# Shaping an antibody against a helix-turn-helix protein

A tryptophan on a loop between helices is the landmark of this binding site. It belongs to the target, a DNA-binding helix-turn-helix protein from Bacillota. The binder is an antibody Fv with heavy (VH) and light (VL) chains.

Target: MTISQAIGERILSLCKTRNITVNHLADMSGVWQSTLSEIVRGVSRNPRIKTLYQIATGFGMTLSEFLDFPEMNEVEFDDFN

Starting design: VH: EVQLVQSGAEVKKPGESLKISCKGSGYTSLNYWIGWVRQMPGKGLEWMGIIHLEFGNLRYSPSFQGQVTISADKSITTAYLQWSSLKASDTAMYYCARTAIEGGEFQLHWGQGTLVTVSS VL: DIVMTQTPLSSPVTLGQPASISCRSSQSLVDFQGVNLLYWLQQRPGQPPRLLIYEGSNRFSGVPDRFSGSGAGTDFTLKISRVEAEDVGVYYCMQGVDNPWTFGGGTKVEIK

In silico complex, binder last:
């Protein structure tokens, strides 16, 4: 799975746990709805660190807490295909 | 109590500059948006633009791009709307509005409005 | 730009009778998760607007249950089951799909 796919799955899992929509998360994170949609659907290949920081903040987490999930250790970089 | 308090009414002449303010209070987080809405006399509502208070993400409505400046000072939880050169057509009521998600519920709260009158 | 069209422009209503306000959008207001990003506001005379309904059908906290929202996609309705004197004002729909958002032209509800 790619970085974008792993991040997208993390976001959806956290949204489910907190019973919020991705659109609510965009509002809570200061991230444009279209940007967040592209990350969640796996279309954005390399999400910016600042964007991930804002998403983590929207969940009430540090960036390191947000990135601390097992699937992050299994990501593949598409850019070398 | 959560409030948005806007600066007082203004009477100006064409060509003068103006900066009006919207101060939020009663919030413990800066994780929200402040938008500005114009209501011309006897007319409906129109969004002018929106700014994120924590991160500063800013977008204008196309018809207001280049016509006004929206800014914020997060240290005092205040958003601003500025004109460099007012026109008579800028006479309107200006509201600020806060959007956020709290407890899973969409929040939309409004300031009391600032009446701006521009006349010779 | 997403154009929001409200009908009627004016809705004079007898106290205790229902009112119904229509809002149509130039494109679908459904996000990719199926949420309708449509909002209803009330502006009483001389007051700022206030939120009534969010995301098509969810009543905002403190809004009386005589207000209800319905519809999906491009066609939405606000209903007031029994109009009270305090319900006089102008009602707006608003889309939340694309920033900056846009409003409908407003519907004036008044007691006849």
């Amino acid at each position: 799975m790619t970085i974008s796919q792993a991040i997208g799955e993390r976001i959806l899992s956290l949204c489910k746990t907190r019973n919020i929509t991705v659109n609510h998360l965009a509002d809570m994170s200061g991230v444009w709805q279209s940007t967040l949609s592209e990350i969640v659907r796996g279309v954005s290949r390399n999400p910016r660190i600042k964007t991930l920081y804002q998403i983590a903040t929207g969940f009430g987490m540090t960036l390191s807490e947000f990135l601390d999930f097992p699937e992050m250790n299994e990501v593949e970089f598409d850019d070398f295909n | 109590e959560v409030q948005l308090v806007q600066s007082g009414a203004e009477v100006k002449k064409p060509g003068e500059s103006l900066k009006i303010s919207c101060k939020g209070s009663g919030y413990t987080s800066l994780n929200y948006w402040i938008g500005w809405v114009r209501q011309m006399p006897g007319k409906g509502l129109e969004w002018m633009g929106i700014i994120h208070l924590e991160f500063g993400n800013l977008r204008y409505s196309p018809s207001f791009q280049g016509q006004v400046t929206i800014s914020a000072d997060k240290s005092i939880t205040t958003a601003y709307l500025q004109w460099s050169s007012l026109k008579a057509s800028d006479t309107a009521m200006y509201y600020c509005a806060r959007t956020a998600i709290e407890g899973g519920e969409f929040q939309l709260h409004w300031g009391q409005g600032t009446l701006v009158t521009v006349s010779s | 730009d997403i154009v929001m069209t409200q009908t009627p422009l004016s809705s004079p209503v007898t106290l205790g009778q229902p009112a119904s306000i229509s809002c149509r959008s130039s494109q679908s207001l459904v996000d990719f998760q199926g949420v309708n990003l449509l909002y209803w506001l009330q502006q009483r005379p001389g007051q700022p607007p206030r939120l009534l309904i969010y995301e098509g059908s969810n009543r905002f906290s403190g809004v009386p249950d005589r207000f209800s929202g319905s519809g999906a996609g491009t066609d939405f309705t606000l209903k007031i089951s029994r109009v009270e004197a305090e319900d006089v004002g102008v009602y707006y729909c608003m889309q939340g799909v694309d920033n900056p958002w846009t409003f409908g032209g407003g519907t004036k509800v008044e007691i006849k």

Numbering runs sequentially along each chain. All structures and binding outcomes here are computed predictions, not measurements.

At the start, target Trp32 is surrounded by VH Trp33, Asn57 and Arg59 and by VL Asn99. Each mutant is made from, and compared with, the best design so far, called the template.

## Mutant 1

Q: Is any binding penalty predicted from VH Phe55 to Leu with VL Glu55 to Gln?

A: Yes, a large one. In the template, VH Phe55 in CDR-H2 lies against target Ser29, Tyr53, Gln54 and Thr57, while VL Glu55 in CDR-L2 hydrogen-bonds to target His24. The mutant has no reliable bound structure. A ring and a charge disappear together, so neither alone can be blamed.

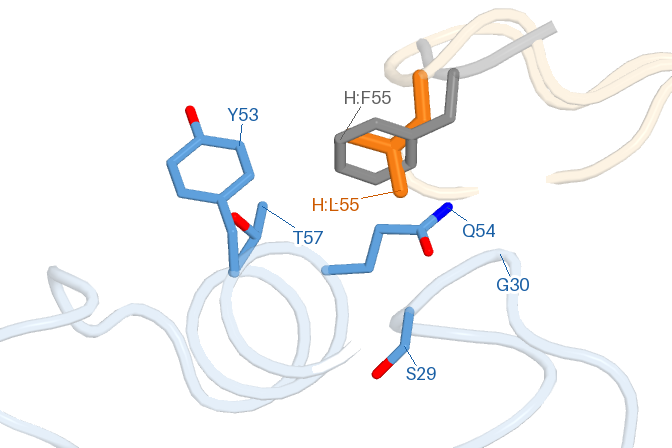
VH Phe55 to Leu near target Ser29, Tyr53, Gln54 and Thr57, with the old side chain gray, the new one orange and target residues blue. Each close-up shows one of several predicted models, with close polar atoms joined by dashes; some don't hold up in repeat predictions, and the text doesn't count them.

## Mutant 2

Q: Up, down or flat: how does VL Glu55 to Leu affect modelled binding?

A: Down, sharply, and the binder's placement becomes uncertain. Leucine cannot replace the glutamate's hydrogen bond to target His24, which suggests that this histidine needs a polar partner.

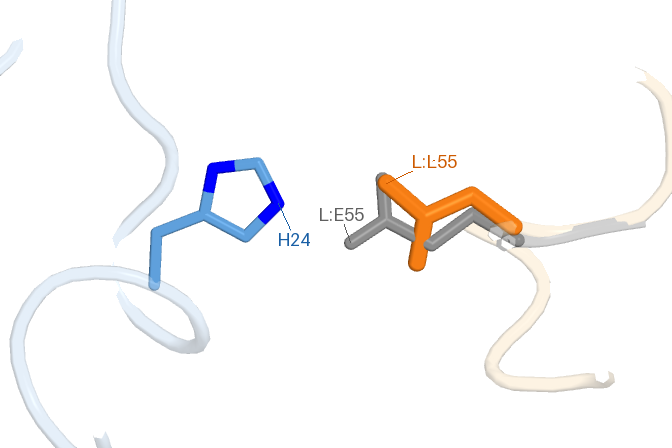
VL Glu55 to Leu beside target His24, overlaid on the template's pose.

## Mutant 3

Q: After VH Arg59 to Val, is the binder expected to attach better?

A: No, far less well, with no dependable pose. This CDR-H2 arginine rests against target Trp32. A long, positively charged side chain suits an aromatic ring, and valine's lack of reach and charge may explain the loss.

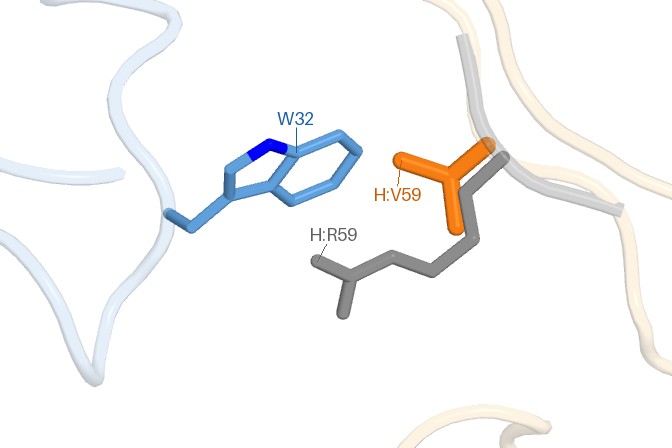
VH Arg59 to Val beside target Trp32, overlaid on the template's pose.

## Mutant 4

Q: Is VH Ile101 to Val predicted to be affinity-enhancing, affinity-reducing or affinity-neutral?

A: Affinity-neutral. The shorter CDR-H3 side chain still meets target His24 and Met28 but lets go of Asp27, while VH His52 gains a hydrogen bond to the backbone of target Gly30. The trim seems tolerable, but only improvements are carried forward, so isoleucine stays.

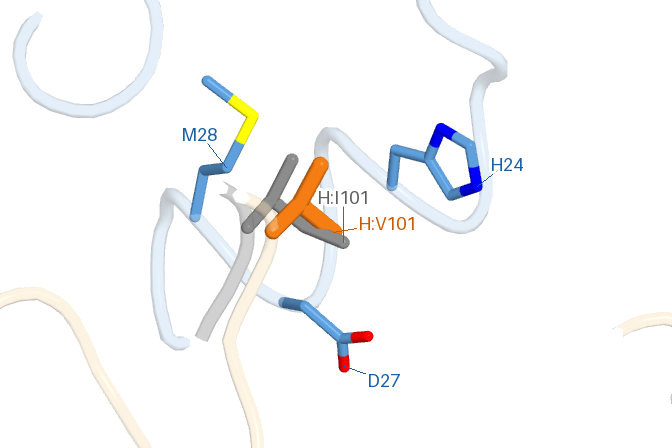
VH Ile101 to Val with target His24, Asp27 and Met28.

## Mutant 5

Q: Does VL Phe32 to Tyr with VL Val97 to Ile raise computed binding?

A: It doesn't; it lowers it greatly. In the template, VL Phe32 in CDR-L1 nestles among target Val22, Ser37, Val40 and Arg41, while VL Val97 in CDR-L3 only grazes target Gln33. The added hydroxyl might fit poorly, but with paired edits and no trustworthy structure, the cause stays open.

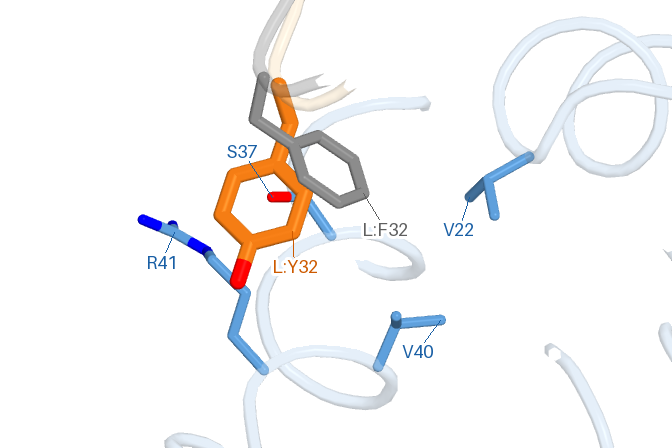
VL Phe32 to Tyr among target Val22, Ser37, Val40 and Arg41, overlaid on the template's pose.

## Mutant 6

Q: Which way does predicted binding move with VH Arg59 to Leu and VL Val97 to Gln?

A: Steeply downward, and no convincing complex emerges. Removing the arginine from target Trp32 is a plausible cause, as in mutant 3, though the new glutamine near target Gln33 could contribute.

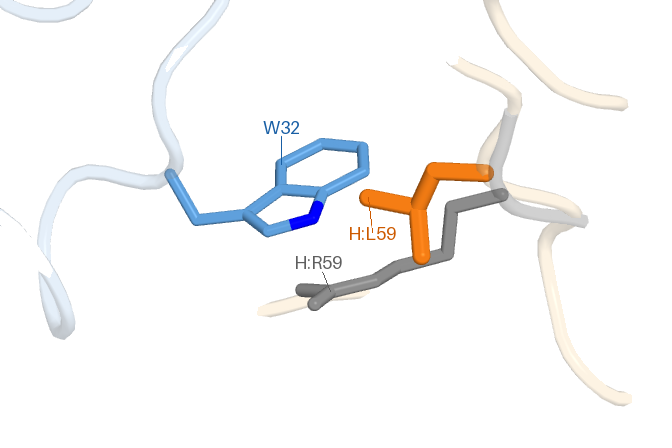
VH Arg59 to Leu beside target Trp32, overlaid on the template's pose.

## Mutant 7

Q: Any modelled binding penalty from VH His52 to Phe?

A: None; it's a large bonus. Histidine at this CDR-H2 position meets only target Gly30, whereas phenylalanine covers Met28, Ser29 and Gly30. Glycine leaves the backbone accessible, and a larger nonpolar ring probably lies well against it. Nearby, VH Asn57 gains a hydrogen bond to target Gln54 and eases off Trp32, and VH Phe55 leaves target Ser29. This mutant becomes the template.

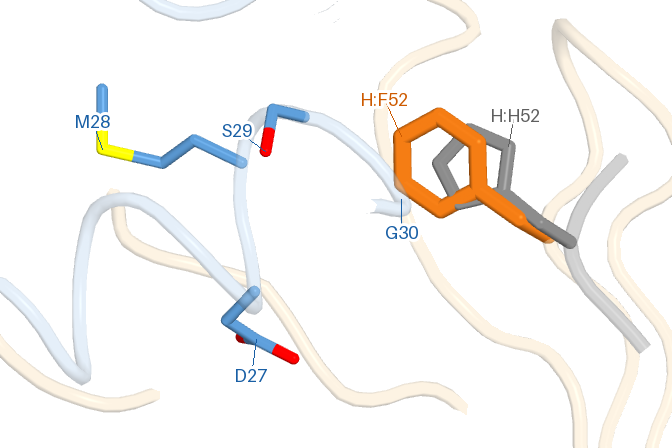
VH His52 to Phe along target Asp27, Met28, Ser29 and Gly30.

## Mutant 8

Q: Up, down or flat: what do VH Arg59 to Ile and VH Ile101 to Asn do to predicted binding?

A: Down. Both positions keep their target partners: Trp32 for the first, and His24, Asp27 and Met28 for the second. VH Trp33 even adds a hydrogen bond to the backbone of target Ala26, and VH Phe106 reaches target Asp27. The contacts alone don't explain the decline.

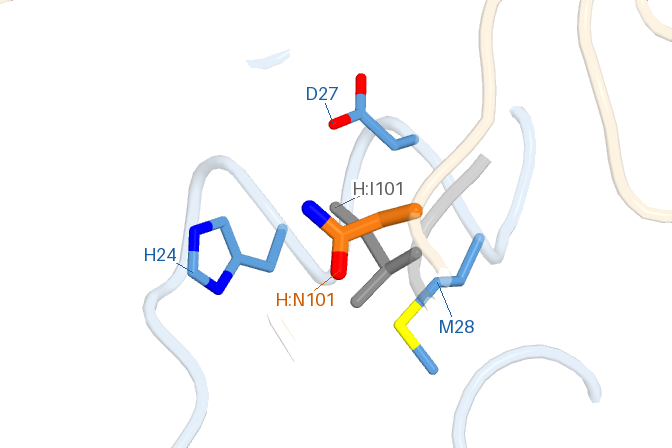
VH Ile101 to Asn with target His24, Asp27 and Met28.

## Mutant 9

Q: With VL Leu37 to Asp, does the modelled binder attach better than before?

A: No, less well. This CDR-L1 position trades packing against target Asn23 for a hydrogen bond. VL Asp31 also bonds to that asparagine, and the VL Gly96 backbone to target Gln33, but VL Phe32 loses target Arg41. The new bonds may not repay the cost of taking a charge out of water.

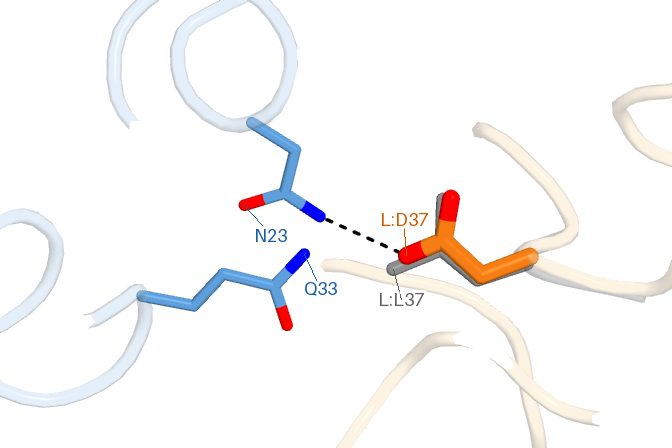
VL Leu37 to Asp with target Asn23 and Gln33.

## Mutant 10

Q: How does the prediction categorise VL Val97 to Tyr: affinity-enhancing, affinity-reducing or affinity-neutral?

A: Affinity-reducing. Like valine, tyrosine merely brushes target Gln33. The extra bulk buys no new contact, and the reason for the loss is unclear.

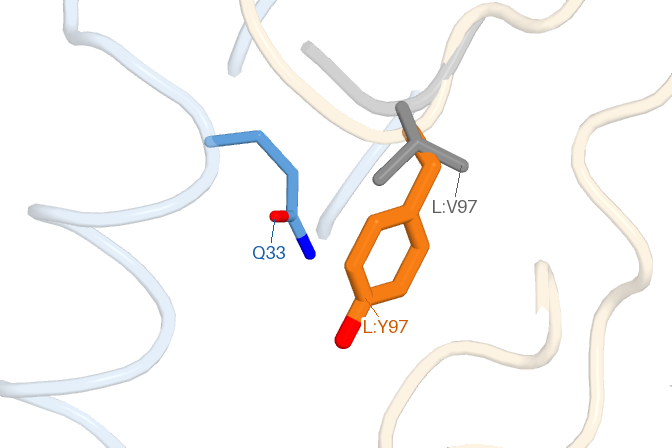
VL Val97 to Tyr near target Gln33.

## Mutant 11

Q: Are VH Asn31 to Trp and VH Trp33 to Val together expected to raise binding?

A: They aren't; they lower it severely, leaving the pose unresolved. In the template's CDR-H1, Asn31 hydrogen-bonds to the backbone of target Met28, and Trp33 spans target Asp27, Gly30 and Trp32. Either adding bulk at the first position or removing it at the second could be responsible.

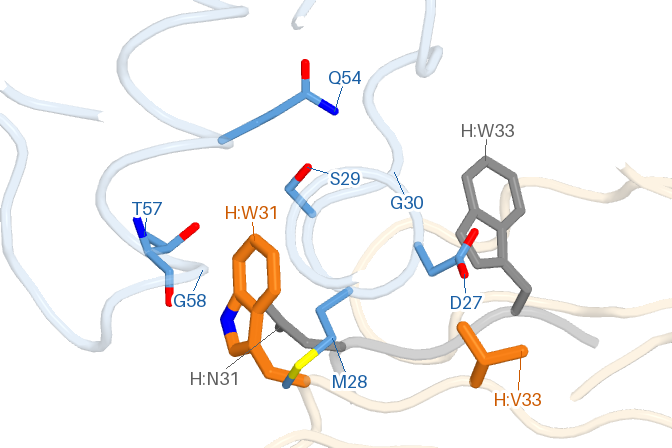
VH Asn31 to Trp and VH Trp33 to Val near target Asp27, Met28, Gly30 and Thr57.

## Mutant 12

Q: Which direction does computed binding take with VH Asn31 to Leu and VL Asn99 to Gln?

A: Upward. VH Leu31 gives up the bond to target Met28 and settles against Thr57. In CDR-L3, the longer VL Gln99 keeps target Trp32 and also reaches Gln33, hydrogen-bonding to its backbone. The VL Gly96 backbone bonds to target Gln33 too. The credit cannot be divided, and both edits enter the template.

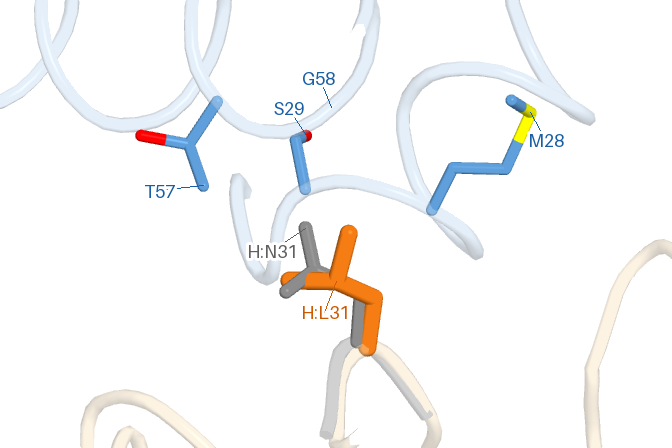
VH Asn31 to Leu with target Met28, Ser29, Thr57 and Gly58.

## Mutant 13

Q: Any predicted binding penalty from VH Leu31 to Val?

A: Yes, a heavy one. Leucine sits against target Thr57, whereas valine only skims Asp27, Met28 and Thr57. Being nonpolar is apparently not enough here; length and shape seem to matter too.

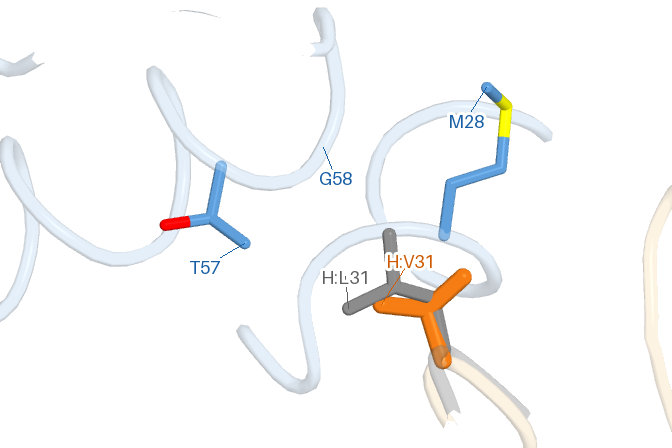
VH Leu31 to Val with target Met28, Thr57 and Gly58.

## Mutant 14

Q: Up, down or flat: where does VH Arg59 to His send modelled binding?

A: Down. Histidine stays against target Trp32 and adds a hydrogen bond to it, but VL Gln99 loses both its packing and its bond with target Gln33. Every replacement of this arginine has come with a decline, which suggests that its length or charge matters.

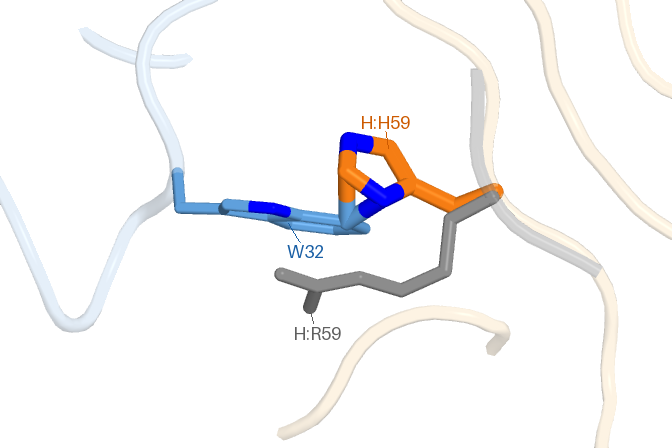
VH Arg59 to His beside target Trp32.

## Mutant 15

Q: After VH Asn57 to Tyr, is the binder predicted to attach better?

A: No, much less well. In the current template, this CDR-H2 asparagine hydrogen-bonds to target Gln54 and the Gly30 backbone, and again touches Trp32. Tyrosine keeps the Gln54 bond and reaches target Lys50 but abandons the loop. VH Ile50 also loses target Trp32, and VL Gly96 and Gln99 lose their bonds to target Gln33. The bulky ring probably unsettles the fit across both chains.

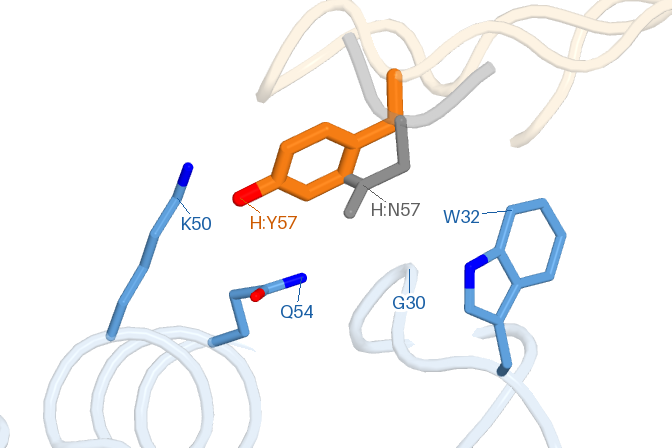
VH Asn57 to Tyr with target Gly30, Trp32, Lys50 and Gln54.

## Mutant 16

Q: Is VH Leu58 to Pro with VH Ile101 to Phe computed to enhance affinity, reduce it or leave it alone?

A: To reduce it. VH Phe101 keeps target His24 and Met28 and swaps Asp27 for Ile20, while proline in CDR-H2 loses a faint touch on target Trp32. VH Trp33 bonds to the backbone of target Ala26 and VH Phe106 meets target Asp27, but VH Asn57 loses its bond to target Gln54. Proline's rigidity or phenylalanine's bulk could be the cause.

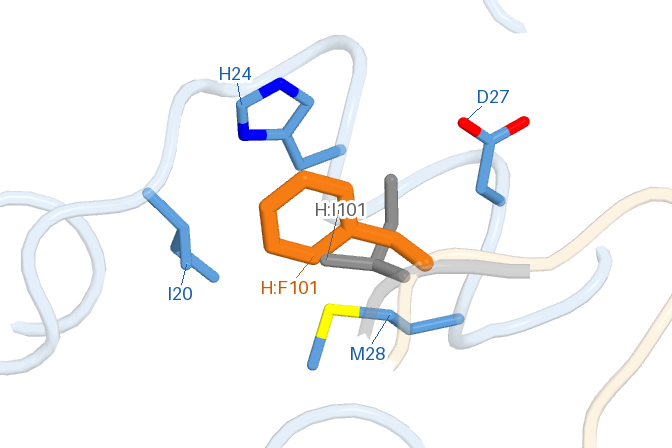
VH Ile101 to Phe with target Ile20, His24, Asp27 and Met28.

## Mutant 17

Q: Does VH Thr99 to Val raise predicted binding?

A: It does. This CDR-H3 threonine has no lasting contact with the target, and valine only just reaches target Asp27. However, VH Trp33 recovers a hydrogen bond to Asp27 seen in the starting design. Swapping a hydroxyl for a methyl may therefore help indirectly, by positioning that tryptophan. The edit joins the template.

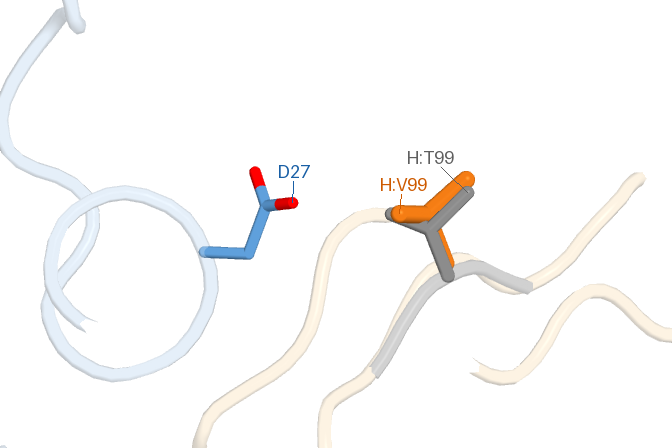
VH Thr99 to Val near target Asp27.

## Mutant 18

Q: Which way does modelled binding move with VH Phe55 to Gly?

A: Far downward. The ring's packing against target Tyr53, Gln54 and Thr57 vanishes, as does the bond from VH Trp33 to target Asp27. Glycine has no side chain to cover that helix and may also loosen CDR-H2.

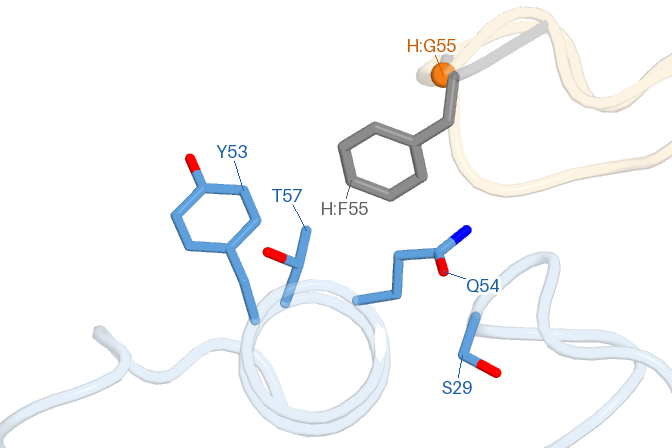
VH Phe55 to Gly with target Ser29, Tyr53, Gln54 and Thr57.

## What this target wants

The best design is mutant 17, predicted to bind far better than the start, with a confidently modelled interface. It carries VH Asn31 to Leu, His52 to Phe and Thr99 to Val, plus VL Asn99 to Gln.

Final design: VH: EVQLVQSGAEVKKPGESLKISCKGSGYTSLLYWIGWVRQMPGKGLEWMGIIFLEFGNLRYSPSFQGQVTISADKSITTAYLQWSSLKASDTAMYYCARVAIEGGEFQLHWGQGTLVTVSS VL: DIVMTQTPLSSPVTLGQPASISCRSSQSLVDFQGVNLLYWLQQRPGQPPRLLIYEGSNRFSGVPDRFSGSGAGTDFTLKISRVEAEDVGVYYCMQGVDQPWTFGGGTKVEIK

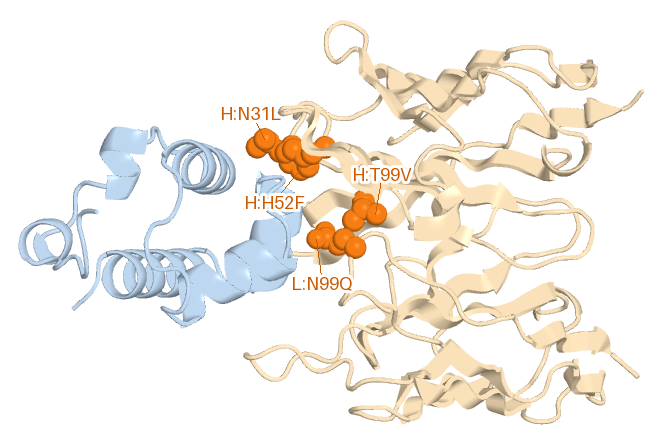
The final complex, with the target pale blue, the binder pale orange and side chains that differ from the start as orange spheres.

The predictions favor enclosing the target's Gly30 and Trp32 loop with aromatic VH Trp33 and Phe52, nonpolar VH Ile50, compact polar VH Asn57 and long, charged VH Arg59. VL Gln99 extends this grip to target Gln33, though its benefit is seen only alongside VH Leu31.

On the helices, they favor well-fitted nonpolar side chains: VH Leu31 and Phe55 around target Thr57, isoleucine or valine at VH 101 against target His24 and Met28, VL Phe32 by target Val22 and Val40, and VL Leu37 against target Asn23. Hydrogen bonds join VL Glu55 to target His24, VL Gln33 to the backbone of target Val22, and VH Trp33 to target Asp27, the last perhaps supported by VH Val99.

They argue against shrinking VH Leu31 or Phe55, replacing VH Arg59, making VL 55 nonpolar, putting an acid at VL 37, or placing tyrosine at VH 57 or VL 97. Extra hydrogen bonds alone are a poor guide, since several mutants gain them and are still predicted to bind less well.